Side-chain substitutions in a minibinder against a cupin

The target was a cupin from Pseudomonadota.

Target sequence: MTPEQFADELAREGFEPAVTVTREAGGMLGDHTHPFEAKALILSGDIRIATATSERVYQAGDVFHLAAEEPHSEFYGMLGVQYLVGRKTRTAA

Starting binder sequence: SMEFEELLREFARELIRHAKRMSRREKRKLKRFLRRVLRDIAEGKSRRKMWKYARYMLAATSKPRKYAKLFRRDIVRVLRYLARELLKFLNR

In silico complex, binder last:
């Protein structure tokens, strides 16, 4: 899946315009949540994401998907990570 | 011990599988990183720097707690072994 195809899919699914995120090698973010759903395509490097139910490494070409408010932590690999992410805030009922 | 050696070989295989998915550009960057690890070990750099390198390698596995035990037992030996095995793979 190309970055362009991924961005098109995000738009069709109601995500905000995708943005590129870059994280430095060996960095991390401890357990946290956010009020938006996040869907991301890994462009280069790798990221390990740990949730209550899984712990998985994502490399270039992989997609991760986090629900709004899903607790998780992030760990960036030996070369860091760059990913293209779309965010979707829950629609108020 | 035999358990330590088996676990260390397992971790090396996992890192090599990870490296196999890397692009040529990423592999070149990884080689530079691994050479720096070996150089810093040879020059006796601090344990703080050794743990920085260990965290980089642990970020590439879905089983970081399992393999962190190796580093706690002998961080320099583990880093040297992993860096040498990965470089052997990358230089083929």
């Amino acid at each position: 899946m190309t970055p362009e195809q991924f961005a098109d899919e995000l738009a069709r699914e109601g995500f905000e315009p995708a943005v590129t995120v870059t994280r430095e090698a060996g960095g991390m973010l401890g357990d946290h949540t956010h009020p938006f759903e996040a869907k991301a395509l890994i462009l280069s490097g790798d990221i390990r994401i740990a949730t209550a139910t899984s712990e998985r490494v994502y490399q270039a070409g992989d997609v991760f998907h986090l629900a709004a408010e899903e607790p998780h932590s992030e760990f960036y690999g030996m070369l860091g990570v760059q990913y293209l992410v779309g965010r979707k805030t829950r629609t108020a009922a | 011990s035999m358990e330590f050696e088996e676990l260390l070989r397992e971790f090396a295989r996992e890192l090599i599988r990870h490296a196999k998915r890397m692009s040529r550009r990423e592999k070149r960057k990884l080689k530079r990183f691994l050479r720096r690890v070996l150089r810093d070990i040879a020059e006796g750099k601090s344990r703080r720097k050794m743990w920085k390198y260990a965290r980089y390698m642990l970020a590439a596995t879905s089983k970081p707690r399992k393999y962190a035990k190796l580093f706690r037992r002998d961080i320099v030996r583990v880093l040297r072994y992993l860096a040498r095995e990965l470089l052997k793979f990358l230089n083929r």

Nothing was measured in a lab: every structure and every effect described here was a computed prediction.

The first candidate changed binder Glu26 to Met in helix 2, a large predicted loss against the starting design, which served as the initial reference. Glutamate had hydrogen-bonded to the backbone of target Gly45 and rested against target Leu79. Methionine cannot form a comparable bond, a plausible cause, although the candidate could not be placed reliably on the target.

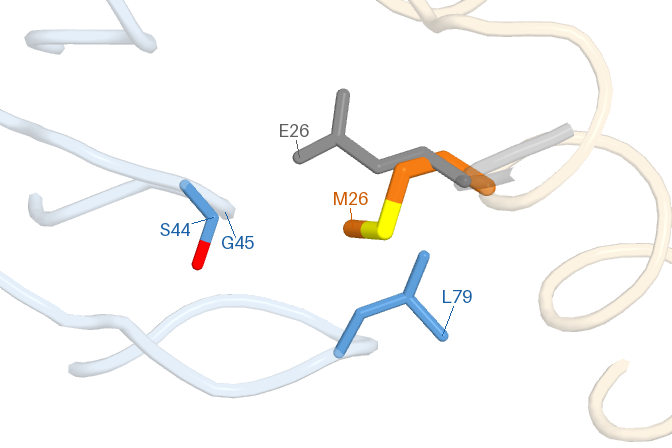
Binder Glu26 to Met, with the old side chain in gray, the new one in orange, and target Ser44, Gly45 and Leu79 in blue. Throughout, dashed lines are the polar contacts of just the one model drawn; the description keeps to bonds found in a majority of the models.

Binder Tyr56 to Arg, in helix 3, was predicted to strengthen binding greatly and became the reference. Arginine kept tyrosine's contacts with target Ala25, Gly26 and Met78 and added a hydrogen bond to the Met78 backbone, while binder Met57 also met that residue. Arginine's long stem probably preserved the packing while allowing the extra polar contact.

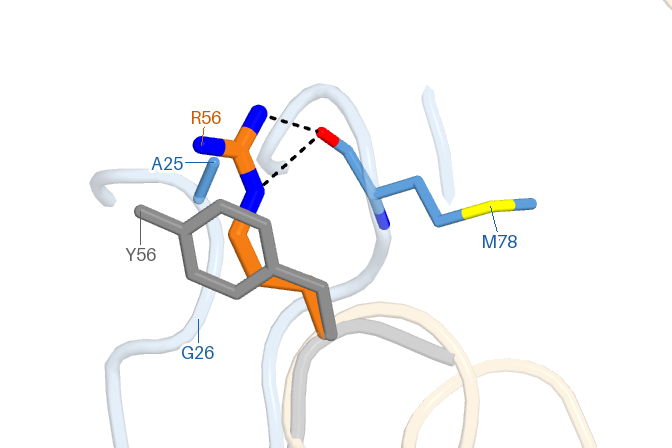
Binder Tyr56 to Arg, with target Ala25, Gly26 and Met78.

In the loop after helix 1, binder Met22 to Gln was expected to hurt and was dropped. Methionine had lain against target Leu79, whereas glutamine only grazed target Asp46, Gln59 and Leu79. A polar amide was presumably a poorer partner for leucine.

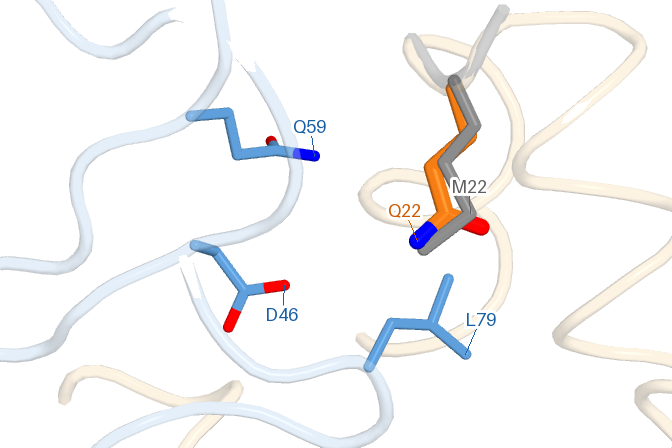
Binder Met22 to Gln, with target Asp46, Gln59 and Leu79.

With binder Ala59 changed to Leu in helix 3, the candidate was predicted to bind far worse. Alanine had touched target Phe75; leucine met target Gly26 instead. Helix 1 contacts also rearranged, with some gained but binder His18 losing packing and a hydrogen bond to target Gln59. The branched, nonpolar side chain may have shifted the binder, and it was not kept.

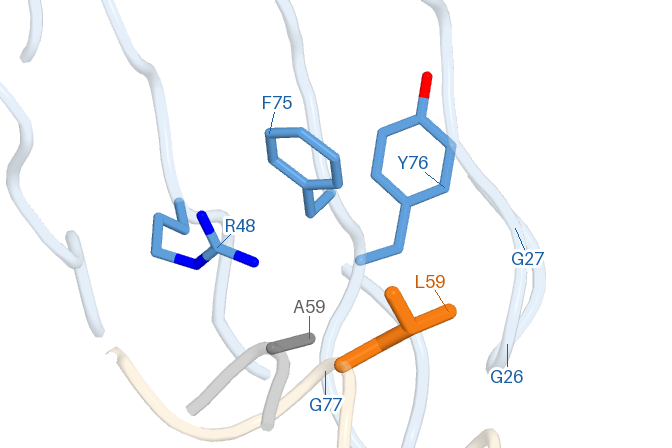
Binder Ala59 to Leu, with target residues including Gly26 and Phe75.

Binder Glu26 to Thr gave a large predicted loss, leaving the reference unchanged. The hydrogen bond to target Gly45 disappeared, and contact with target Leu79 became marginal. Threonine is polar but was probably too short to reach the backbone.

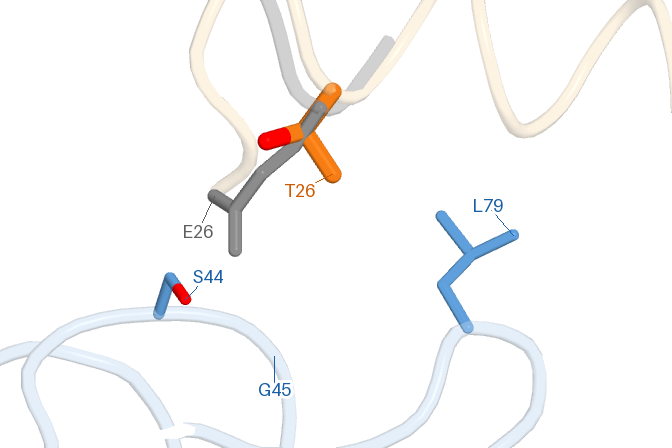
Binder Glu26 to Thr, with target Ser44, Gly45 and Leu79.

Binder Met57 to Arg, in helix 3, was expected to hurt badly and was set aside. Methionine had made a nonpolar contact with target Met78. A charge may be unwelcome there, but no dependable model of the complex emerged to support that reading.

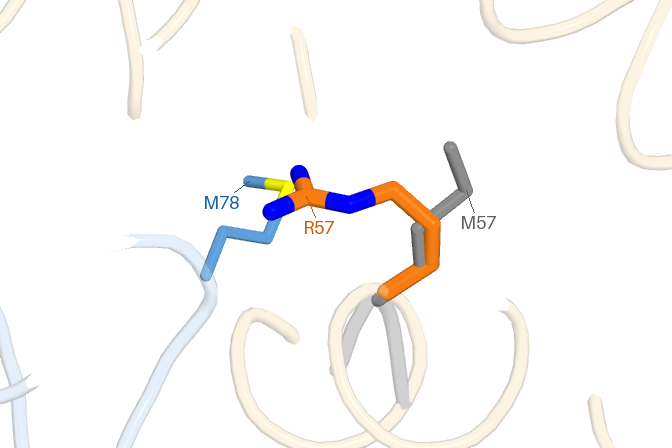
Binder Met57 to Arg, laid onto the earlier design's pose, with target Met78.

In helix 4, binder Pro64 to Asp was predicted to weaken binding, so proline stayed. Its ring had sat against target Arg48 and Glu55. Aspartate formed a salt bridge with the arginine but brought negative charge near the glutamate, and the repulsion may have outweighed the attraction.

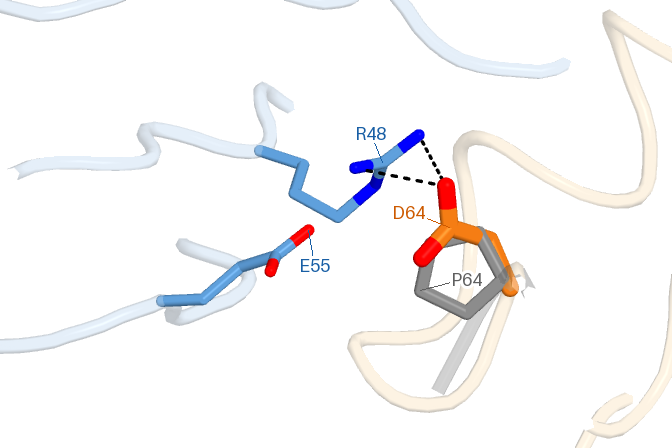
Binder Pro64 to Asp, with target Arg48 and Glu55.

Changing binder Arg21 to Asn in helix 1 brought a large predicted loss and was not carried forward. Arginine had lain along target Gln59, hydrogen-bonded to the backbone of target Ala60 and formed a salt bridge with target Asp62. Asparagine managed only a hydrogen bond to Gln59, suggesting that it lacked the necessary reach and charge.

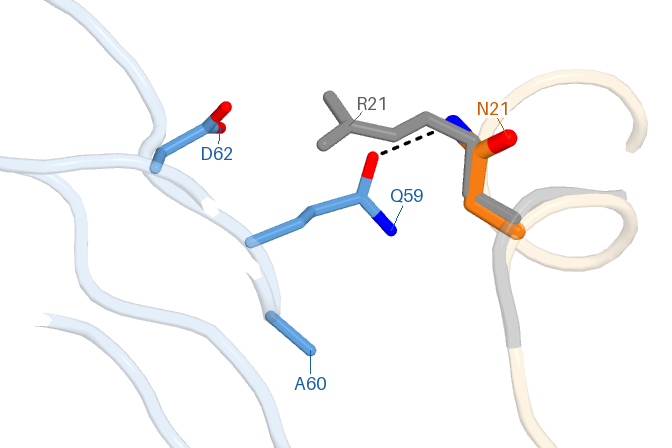
Binder Arg21 to Asn, with target Gln59, Ala60 and Asp62.

The candidate with binder Pro64 changed to Lys was predicted to bind much worse and was discarded. Lysine placed a positive charge beside target Arg48 and gave up proline's contact with target Glu55. Binder Met57 and Ala59 also lost their packing. With opposite target charges side by side, either charge on the binder seemed to meet repulsion.

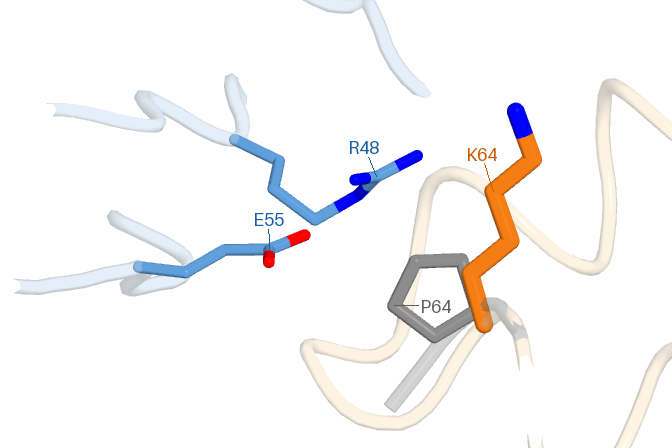
Binder Pro64 to Lys, with target Arg48 and Glu55.

Binder Ala60 to Trp, in helix 3, was predicted to weaken binding sharply, and the reference stood. Alanine had only brushed target Asp46, Val57 and Met78. The indole ring may have been too large for that space, though the candidate's placement was too uncertain to show this.

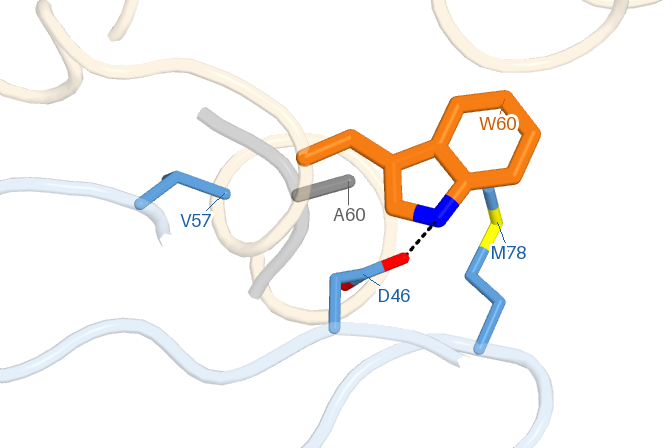
Binder Ala60 to Trp, with target Asp46, Val57 and Met78.

Binder Ala60 to Ser was a predicted gain and joined Arg56 in the reference. Serine hydrogen-bonded to target Asp46 and the backbone of target Met78, and also packed against that methionine. A small hydroxyl group apparently suited the site well enough to offset packing contacts lost by binder Glu26, Phe33 and Arg56.

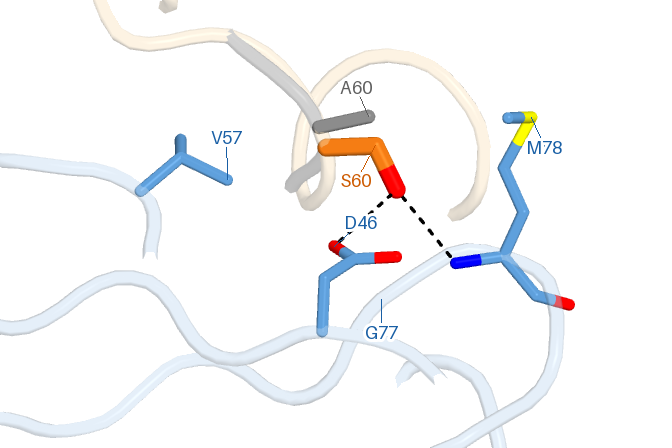
Binder Ala60 to Ser, with target Asp46, Val57, Gly77 and Met78.

In helix 1, binder His18 to Phe was expected to hurt and was not retained. Histidine had packed against and hydrogen-bonded to target Asp46 and Gln59. Phenylalanine kept only the packing and a backbone hydrogen bond with Gln59. Its ring lacks histidine's nitrogens, which likely explained the difference.

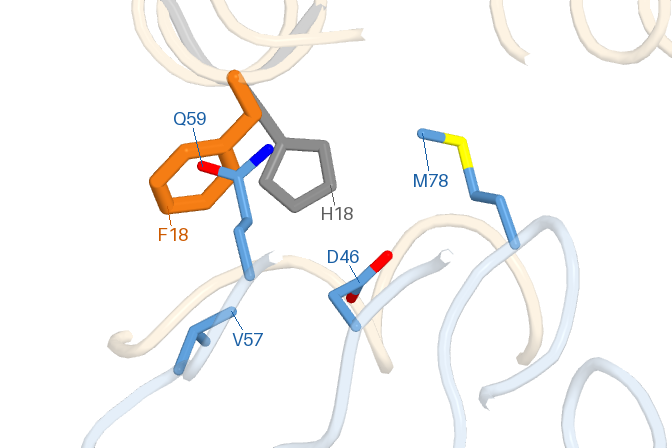
Binder His18 to Phe, with target Asp46, Val57, Gln59 and Met78.

Binder Glu26 to Tyr produced a large predicted loss, so glutamate remained. Tyrosine touched target Ser44, Gly45 and Leu79 and hydrogen-bonded to Ser44, but lacked glutamate's bond to the Gly45 backbone. Binder Leu58 also lost a backbone hydrogen bond to target Arg48. Broader contact apparently could not replace those particular bonds.

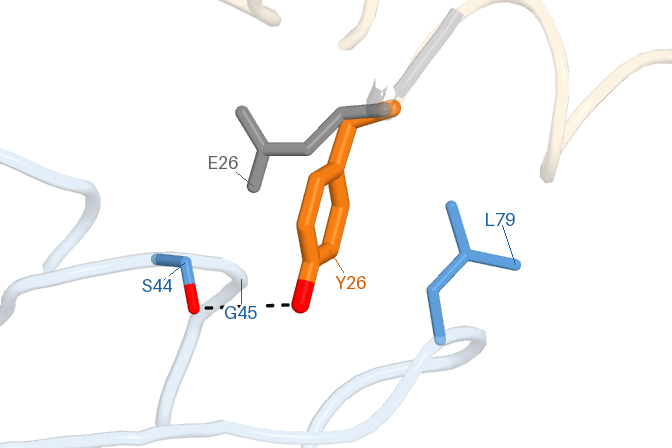
Binder Glu26 to Tyr, with target Ser44, Gly45 and Leu79.

Binder Met57 to Leu left predicted binding about the same and was not adopted. Methionine only skimmed target Met78 in this reference, as did leucine, and several contact changes elsewhere had little net effect. The position seemed to tolerate another nonpolar residue of similar size.

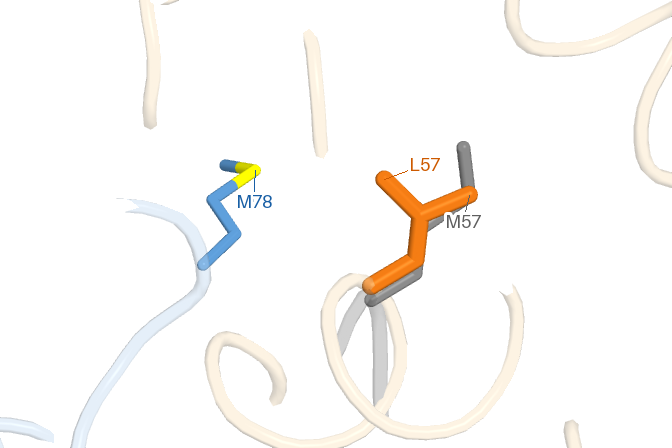
Binder Met57 to Leu, with target Met78.

Binder Ala59 to Asn was predicted to strengthen binding and entered the reference. Alanine had by now been resting on target Gly77. Asparagine hydrogen-bonded to the backbones of target Gly26, Gly27 and Tyr76 and packed against target Phe75 and Tyr76, while binder Phe33 and Arg56 gained contacts. An amide both donates and accepts hydrogen bonds, which probably suited this exposed backbone where the similarly sized leucine had not.

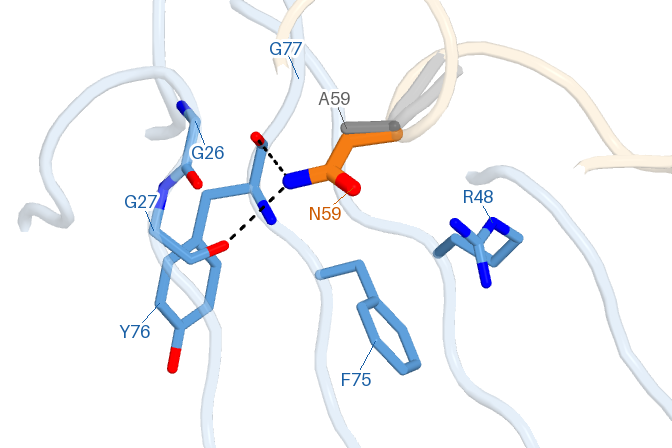
Binder Ala59 to Asn, with target residues including Gly26, Gly27, Phe75 and Tyr76.

In the loop after helix 3, binder Thr61 to Leu was predicted to be roughly neutral, and the reference kept threonine. Both residues hydrogen-bonded to target Arg48 through their own backbone, so the side chain probably mattered little.

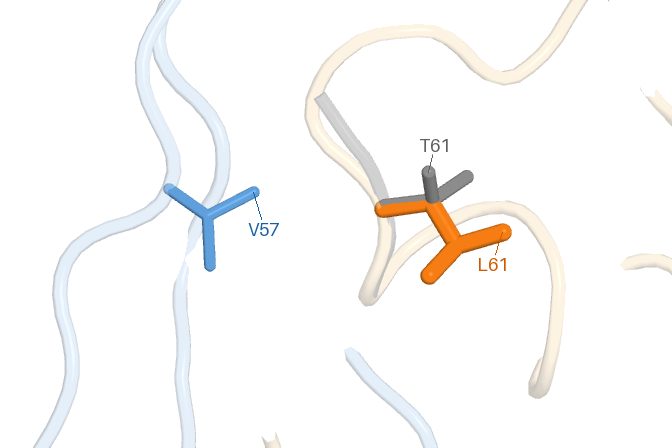
Binder Thr61 to Leu, with target Val57.

Binder Glu26 to Gln made no appreciable difference to predicted binding and was not taken up. Glutamine preserved the hydrogen bond to the target Gly45 backbone and touched target Leu79. Set beside methionine, threonine and tyrosine, it suggested that the position needed a polar group at this reach more than a negative charge.

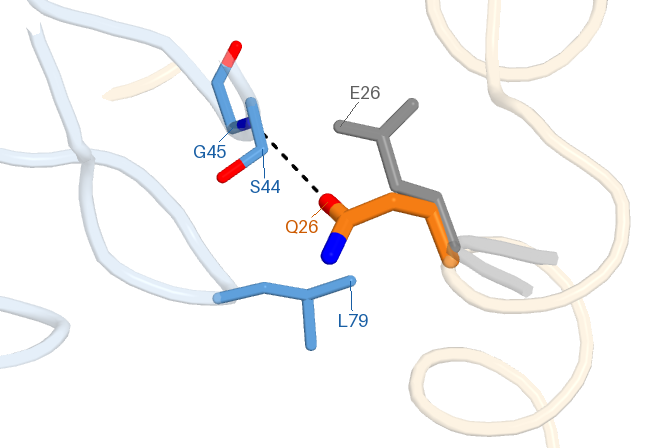
Binder Glu26 to Gln, with target Ser44, Gly45 and Leu79.

With binder Asn59 changed to Asp, the candidate was predicted to bind worse, so asparagine stayed. Aspartate still touched target Phe75 and gained a salt bridge with target Arg48, but lost the bonds to the backbones of target Gly26, Gly27 and Tyr76. Binder Phe33 and Arg56 lost contacts too. The carboxylate cannot donate hydrogen bonds, which likely undid the network.

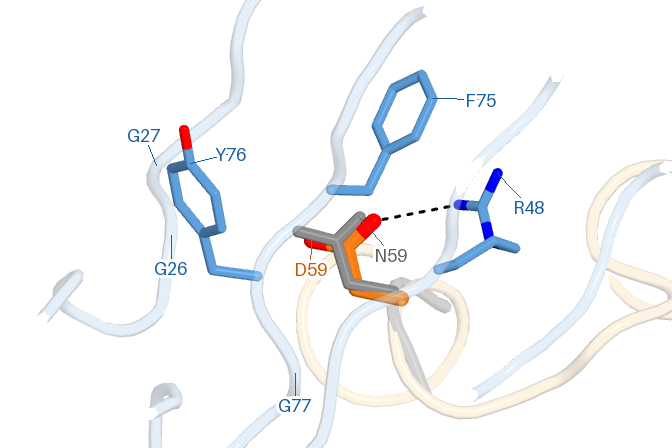
Binder Asn59 to Asp, with target residues including Gly26, Gly27, Arg48, Phe75 and Tyr76.

The best design combined Tyr56 to Arg, Ala60 to Ser and Ala59 to Asn, and was predicted to bind far better than the start, with a confidently modelled interface.

Final binder sequence: SMEFEELLREFARELIRHAKRMSRREKRKLKRFLRRVLRDIAEGKSRRKMWKYARRMLNSTSKPRKYAKLFRRDIVRVLRYLARELLKFLNR

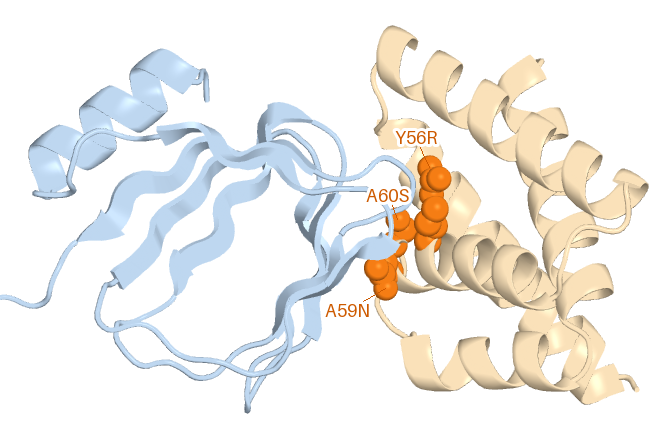
The final complex, with the target in pale blue, the binder in pale orange and the side chains that differ from the start as orange spheres.

Overall, the predictions favored binder side chains that hydrogen-bonded to the target's backbone: arginine at binder position 56 and a small serine at 60 for target Met78, asparagine at 59 for target Gly26, Gly27 and Tyr76, and glutamate or glutamine at 26 for target Gly45. In helix 1 of the binder, they favored the polar ring of His18 against target Asp46 and Gln59, and the long, positive Arg21 reaching target Asp62. Nonpolar residues were preferred at binder position 22, beside target Leu79, and at 57, beside target Met78, while position 61 accepted either threonine or leucine.

On the binder, the predictions disfavored bulky nonpolar groups at 59 and 60, charged residues at 57, 59 and 64, and substitutions at 18, 21 or 26 that gave up existing hydrogen bonds. Even a new salt bridge was not expected to help when it sat next to a like charge or replaced bonds to the target's backbone.